Designing a minibinder against a TetR family regulator

Our target is a TetR family transcriptional regulator from Mycobacteriaceae.

Here is its sequence: MARSDSAGSSGGNSRLSVQDWVQAGFRILAADGLKALTIDRLCKRLGVTKGSFYWHFTDMKAYRSALVDTWAAVRDADRGDFDALSGLPPRERLSHMMTALVGPSHWMLERAMREWARSEDAVAAAVRSSDQRVLAAVRQAFVDDGFDKEEADMRANATFAAGIGVLHLAGVRSSSRAAGWREQFLDVMLRH

And here is the binder we start from: MSLLSPDELDELDAFLNSPRYMRKFLKAAGAVVERRARQGGGVRPAARRRLARNVRAYEAAHA

Structure prediction before any mutation:
Amino acid sequence: MARSDSAGSSGGNSRLSVQDWVQAGFRILAADGLKALTIDRLCKRLGVTKGSFYWHFTDMKAYRSALVDTWAAVRDADRGDFDALSGLPPRERLSHMMTALVGPSHWMLERAMREWARSEDAVAAAVRSSDQRVLAAVRQAFVDDGFDKEEADMRANATFAAGIGVLHLAGVRSSSRAAGWREQFLDVMLRH
Amino acid sequence: MSLLSPDELDELDAFLNSPRYMRKFLKAAGAVVERRARQGGGVRPAARRRLARNVRAYEAAHA
């Protein structure tokens, strides 16, 4: 339906939404780091004034909490996607989960959230909760491939740790972006 | 200064604007912010928004 007609014509073709502010925040976090996440940088990126920020958010603390909550909600939706893969062979499930963590489209925001977690307990808790769910899915894939519980746990932890390491090791990250690297890695991790 | 190379920035923007991510993101962001806006609990919305309302009126008057 039509946008709010009371202000639409004076603000151009579209008005900023709450979602625009949150997406700008993720972009700044992933590209420039937590220190760059300021009202001034958000307003500069969005082409608006600080008054527009305060229309939606009481302060930066409220804004940052909304960012963390939104990231967690998107990650829950991603976890639901992993559950939909449960009918696939274990190797294929592992390949999809690795792509989601370190693939070219995901790793930058993932790295930024983990860096943020180092300085704020609430963020650390959100990352930890998300990690526990992903790790459980990875472990289950190894169990389904025939490894006993102890071996599946070791391999799942090793696989997940490698994915996290890739976020921070530029040379390894460049190699891991090739599809062949991921398949060779899984050849090793799934070897009985 | 950006933590990402130009190619990496292009990849980030492609991801953040991809239809699948955007669909999940828009639903999640809207729900989270709407929930937080409603949970003022006994605090009048006008008190929390007085500054923002005044600034918005100022912006509209000088657009």

Every structure and every change in binding I describe is a computed prediction, not a measurement.

We begin with two substitutions in the binder's second helix, L26→N and A29→V. Judged against the starting design, the predicted hold on the target is firmer. Alanine reaches only the target's Q19, while valine also meets V18 and V22. Asparagine, meanwhile, gives up leucine's packing and backbone hydrogen bond with Q19. I suspect the added nonpolar contact helps, but the two arrive together, and both go forward in the best design so far.

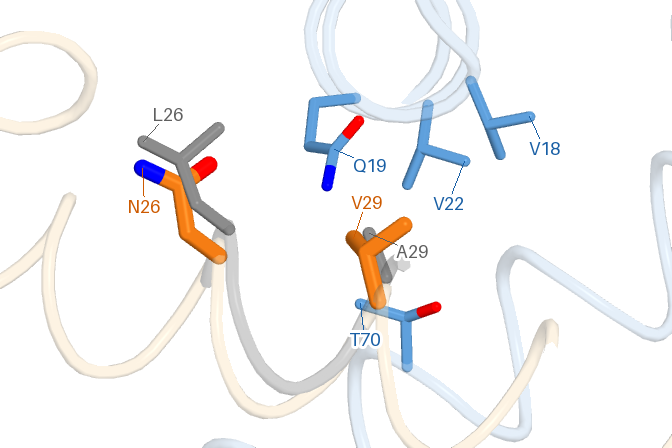
A29→V and L26→N near target V18, Q19, V22 and T70, with old side chains gray, new ones orange and target residues blue. Here and below, any dashes link polar atoms that lie close in one sampled model; the text follows the consensus of the predictions, so the two can differ.

Next come R44→N, in a binder loop, and A46→E, in the third helix. The way I read the prediction, the pair is a non-event for binding. Arginine only brushes the target's W55 and H56, asparagine finds no lasting partner, and position 46 has none either way. A backbone hydrogen bond from binder G42 to target T58 disappears at no evident cost. We keep neither substitution.

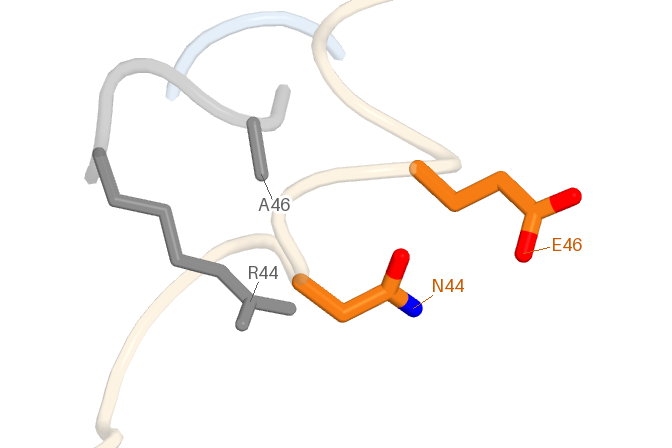
R44→N and A46→E, with the old binder laid onto the new pose and no target residue close enough to draw.

Now take E8→Q, in the first helix, with R49→E, in the third. This binder is predicted to be a comparable hit to the best design so far, which stays. Glutamine lies against the target's W107 and M108 just as glutamate does, suggesting that this contact needs no charge. Position 49 makes no stable contact with either side chain.

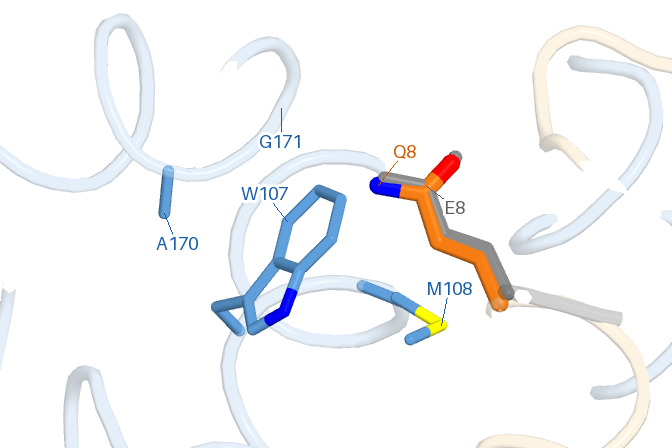
E8→Q beside target W107, M108, A170 and G171.

The fourth step pairs F15→S, in the first helix, with V29→M. Against the best design so far, the modelled hold is looser, so both are dropped. Phenylalanine rests on the target's S105 and H106; serine hydrogen-bonds to the S105 backbone but loses H106. Methionine keeps valine's partners and adds target T70, yet binder V32 and V33 lose contact with target A66 and V18. The cost could lie in the missing ring, the longer methionine, or both.

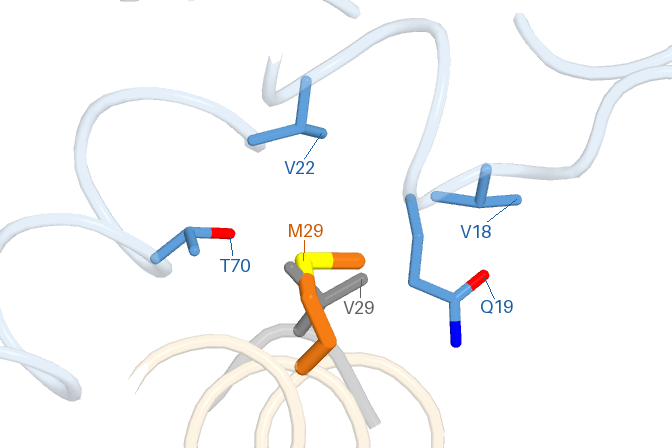
V29→M among target V18, Q19, V22 and T70.

Then E8→Q and R44→N return, this time together. As I see it, they leave predicted binding about where it is. Glutamine again preserves the contacts with target W107 and M108, and asparagine again gives up only a glancing touch. The bond from binder G42 to target T58 goes once more, so it seems dispensable here. Nothing carries forward.

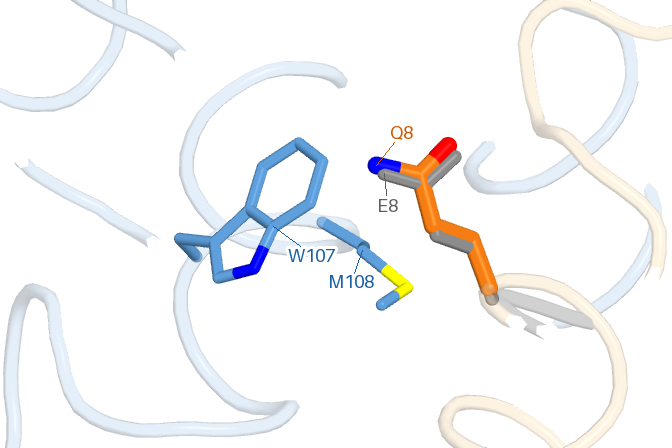
E8→Q next to target W107 and M108.

In the sixth step, R36→H, in the second helix, accompanies R44→N. The result is a comparable hit in the prediction, and we keep the design we have. The binder's R36 forms a salt bridge with target D69 and a hydrogen bond to the backbone of S65. Histidine instead hydrogen-bonds to D69 and sits against S65 and A66, so one polar arrangement apparently stands in for another. Binder N44 remains unengaged.

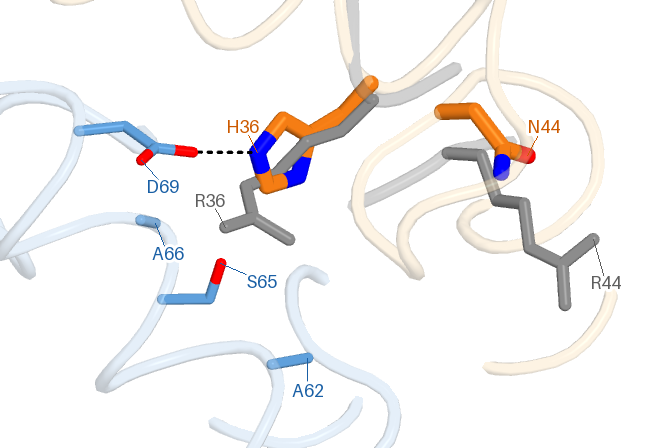
R36→H and R44→N, with target A62, S65, A66 and D69.

What about R36→H with E8→Q? Set against the best design so far, the computed hold is neither firmer nor looser, and neither is adopted. Histidine repeats its hydrogen bond to target D69, and glutamine stays on target W107 and M108. Binder N26 gains a hydrogen bond to target Q19, a reminder that an extra contact need not improve a design.

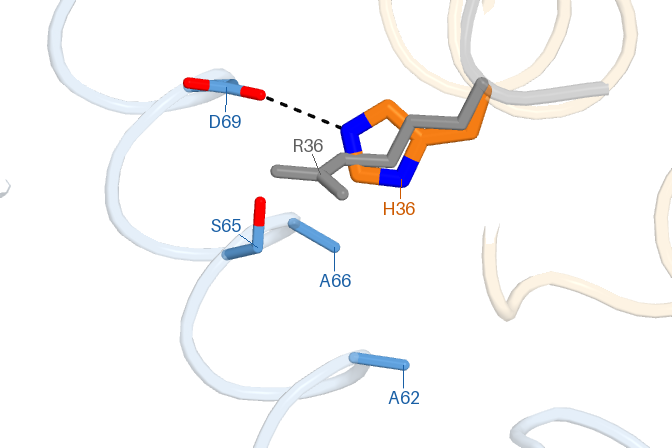
R36→H alongside target A62, S65, A66 and D69.

Step eight brings L16→E, in the first helix, and V29→I. I read this as a large loss for predicted binding, and we discard it. Isoleucine touches the same target residues as valine. Glutamate trades leucine's packing on target R27 for a salt bridge, while binder L12 and D13 lose packing on target A31 and R27, respectively. Arginine has a long nonpolar stem, and covering it may matter more than pairing its charge, though I cannot clear isoleucine of blame.

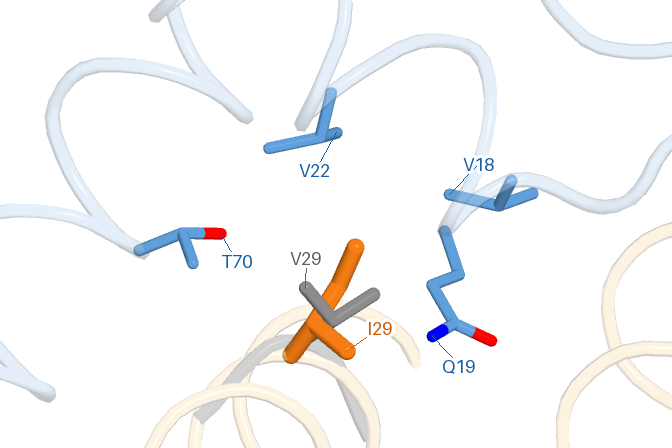
V29→I among target V18, Q19, V22 and T70.

We move to N17→L, in the first helix, and R48→M, in the third. This binder is expected to be a weaker hit than the best design so far, so it is set aside. Asparagine hydrogen-bonds to the target's Q23, which leucine's side chain cannot do. Methionine finds target W55, where arginine has no regular contact. Plausibly, the new packing fails to repay the lost polar bond.

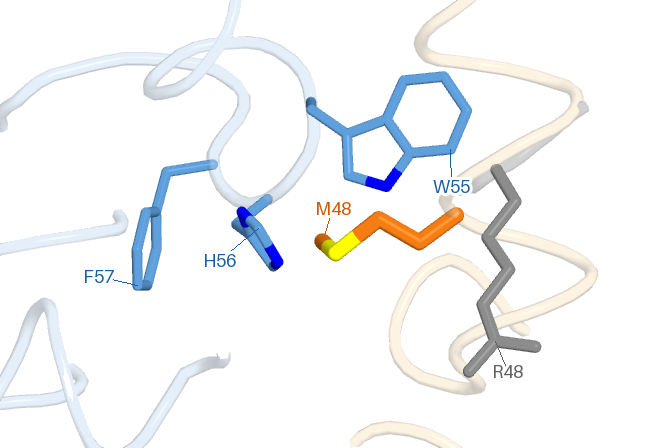
R48→M near target W55, H56 and F57, with the old binder laid onto the new pose.

The tenth step is D13→E, in the first helix, with R20→G, in the second. Compared with the best design so far, the predicted grip is much the same. Glutamate, one carbon longer than aspartate, retains both the packing and the salt bridge with target R27. Binder R20 has no consistent partner in this comparison, so glycine probably removes little. We take neither forward.

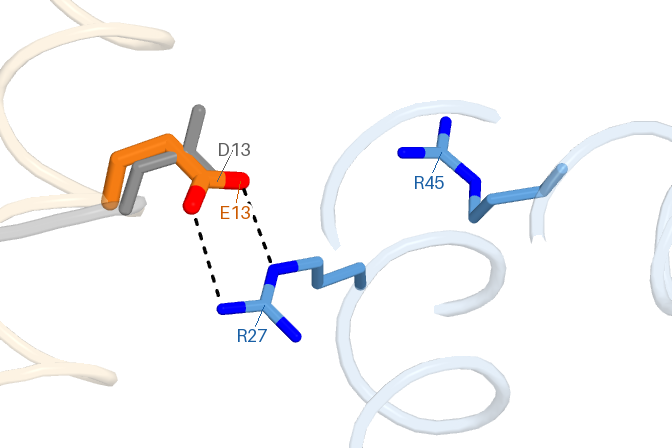
D13→E beside target R27 and R45.

Next we have L4→E, in the binder's opening loop, and R35→H, in the second helix. To my eye, this is a loss for modelled binding, and we leave it behind. Leucine nestles against the target's A31, W107 and M108, a greasy patch ill suited to a charge. Glutamate merely grazes A31, and the neighbouring binder L3 lets go too. Histidine also forfeits arginine's salt bridge with target D69, so either site could be responsible.

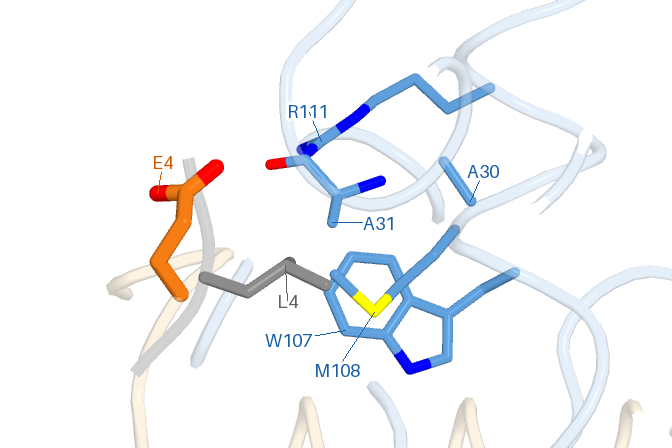
L4→E near target A30, A31, W107, M108 and R111.

Step twelve combines E8→W and R36→L. That makes a far weaker predicted hit, and neither is kept. Tryptophan holds on to target W107 and M108 and adds V172 and R173, but binder L3 loses its contacts with target A31 and D32. Leucine touches only target A66, abandoning arginine's polar links to S65 and D69. The bulky ring may dislodge the opening loop, and the lost polar links may compound that.

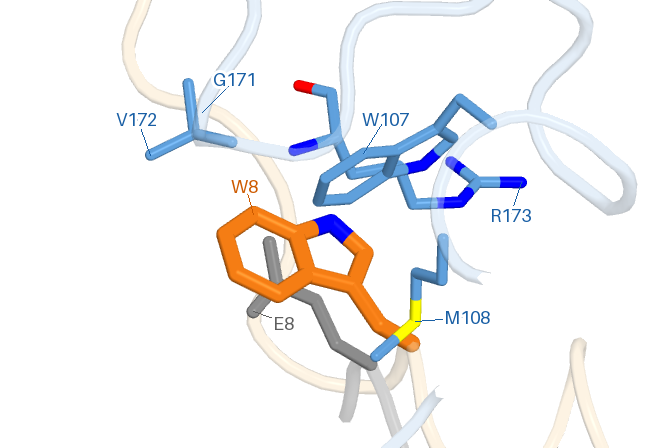
E8→W with target W107, M108, G171, V172 and R173.

Now two neighbours in the second helix change, K24→R and F25→L. Judged against the best design so far, the expected hold is no tighter and no slacker, so that design stands. Arginine keeps lysine's positive charge and its salt bridges to target D78 and D81. Leucine retains target Q19, Q23 and F26 but loses V22 and T70, which suggests that a smaller nonpolar side chain can serve here.

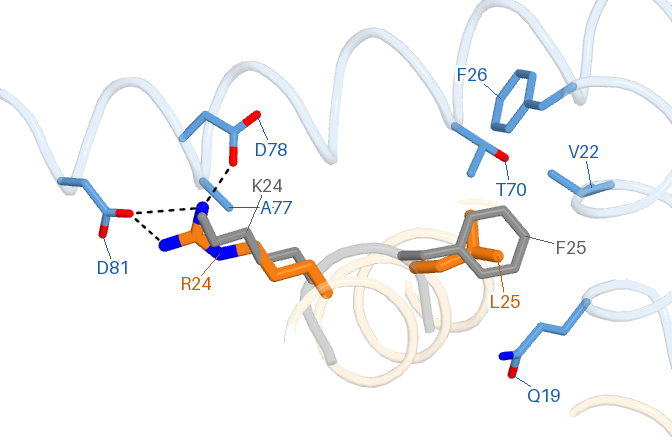
F25→L and K24→R with target Q19, V22, F26, T70, A77, D78 and D81.

The next step joins V29→L to R36→H. The way I see it, this is a gain for predicted binding, and both enter the best design so far. Leucine keeps target V18 and Q19 and exchanges V22 for T70, while histidine hydrogen-bonds to D69. Elsewhere, binder N26 bonds to target Q19, and binder R44 settles on target W55 and H56. Since histidine makes little difference in its earlier pairings, leucine is the likelier cause, although we never see it alone.

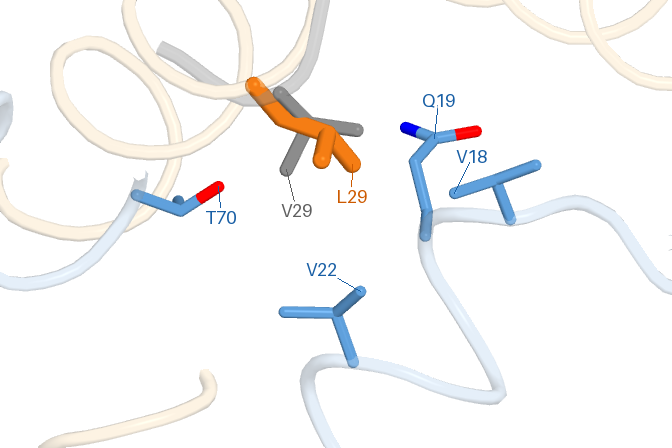
V29→L among target V18, Q19, V22 and T70.

On that design we try E11→R, in the first helix, and Y21→T, in the second. This binder is modelled as a weaker hit, so we drop both. Glutamate leans on the target's M108, whereas arginine only skims that region. Tyrosine lightly touches target Q23, F26 and V74, and the smaller threonine loses even that. Binder E8, K24 and F25 also shed some packing as other contacts form, so the contacts offer no single explanation.

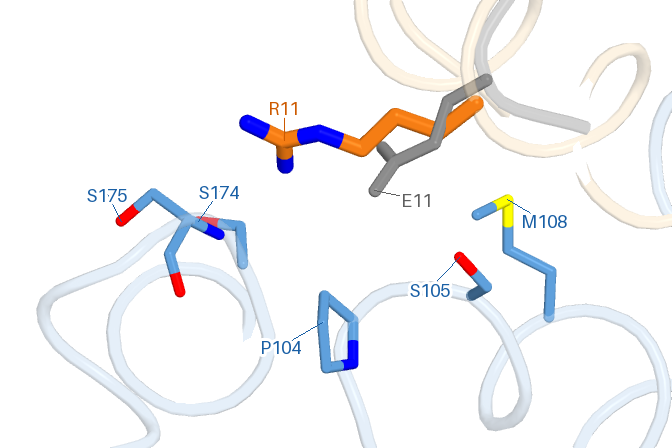
E11→R near target P104, S105, M108, S174 and S175.

Then come L16→V and, in the loop after the second helix, G42→E. I take this as a large loss for computed binding, and neither stays. The shorter, branched valine loses leucine's packing on target R27 and its backbone hydrogen bond to Q23. Glutamate meets target A62 but loses glycine's backbone bonds to T58, perhaps because glycine allows a shape other residues resist. Binder R44 also slips off target H56 and F57. Both substitutions are suspects.

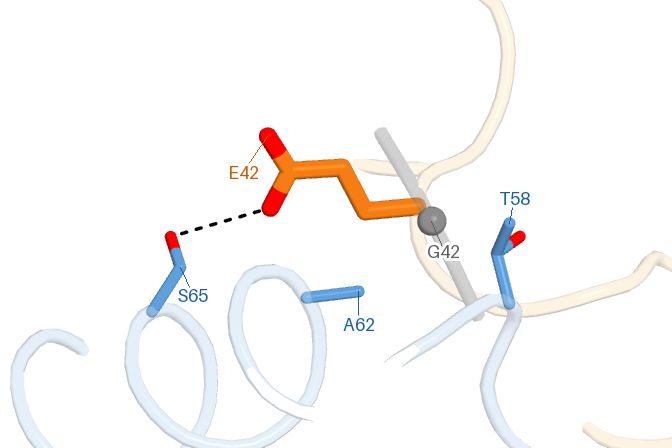
G42→E beside target T58, A62 and S65.

The best design overall, then, comes from step fourteen and carries L26→N, A29→L and R36→H relative to the start. It is predicted to bind far better than the starting design, with a confidently modelled interface.

Here is its sequence: MSLLSPDELDELDAFLNSPRYMRKFNKALGAVVERHARQGGGVRPAARRRLARNVRAYEAAHA

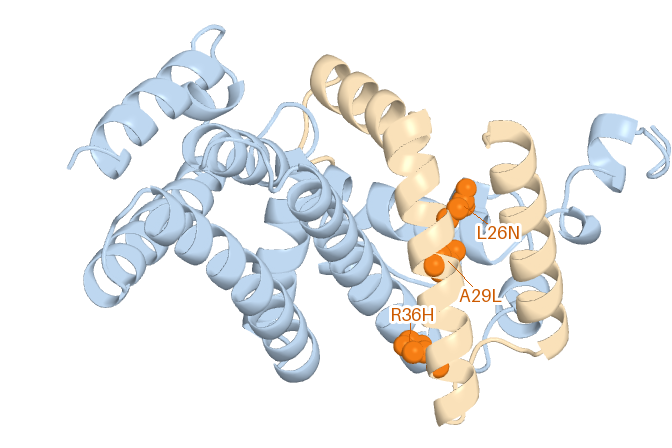
The whole final complex, with the target pale blue, the binder pale orange and side chains that differ from the start as orange spheres.

So what does this target want from a binder? In the second helix, the predictions favor leucine at 29, against target V18, Q19 and T70, together with hydrogen-bonding side chains at 26 and 36 for target Q19 and D69. They accept lysine or arginine at 24, facing target D78 and D81, and phenylalanine or leucine at 25.

Earlier in the binder, they favor keeping nonpolar L4, F15 and L16, which cover target W107, H106 and R27, respectively, along with polar N17. Either acidic residue serves at 13, and either glutamate or glutamine at 8. Further along, they favor retaining R35 for target D69 and G42 for target T58. The third helix also lies against target W55 and its surroundings, though most of those contacts go untested.

The predictions argue against putting a charge at binder positions 4 or 16, shrinking 15 or 16, placing a bulky ring at 8, swapping the polar side chains at 17 or 36 for leucine, or pairing arginine at 11 with threonine at 21. Each of those warnings comes from paired substitutions, so treat it as an inference.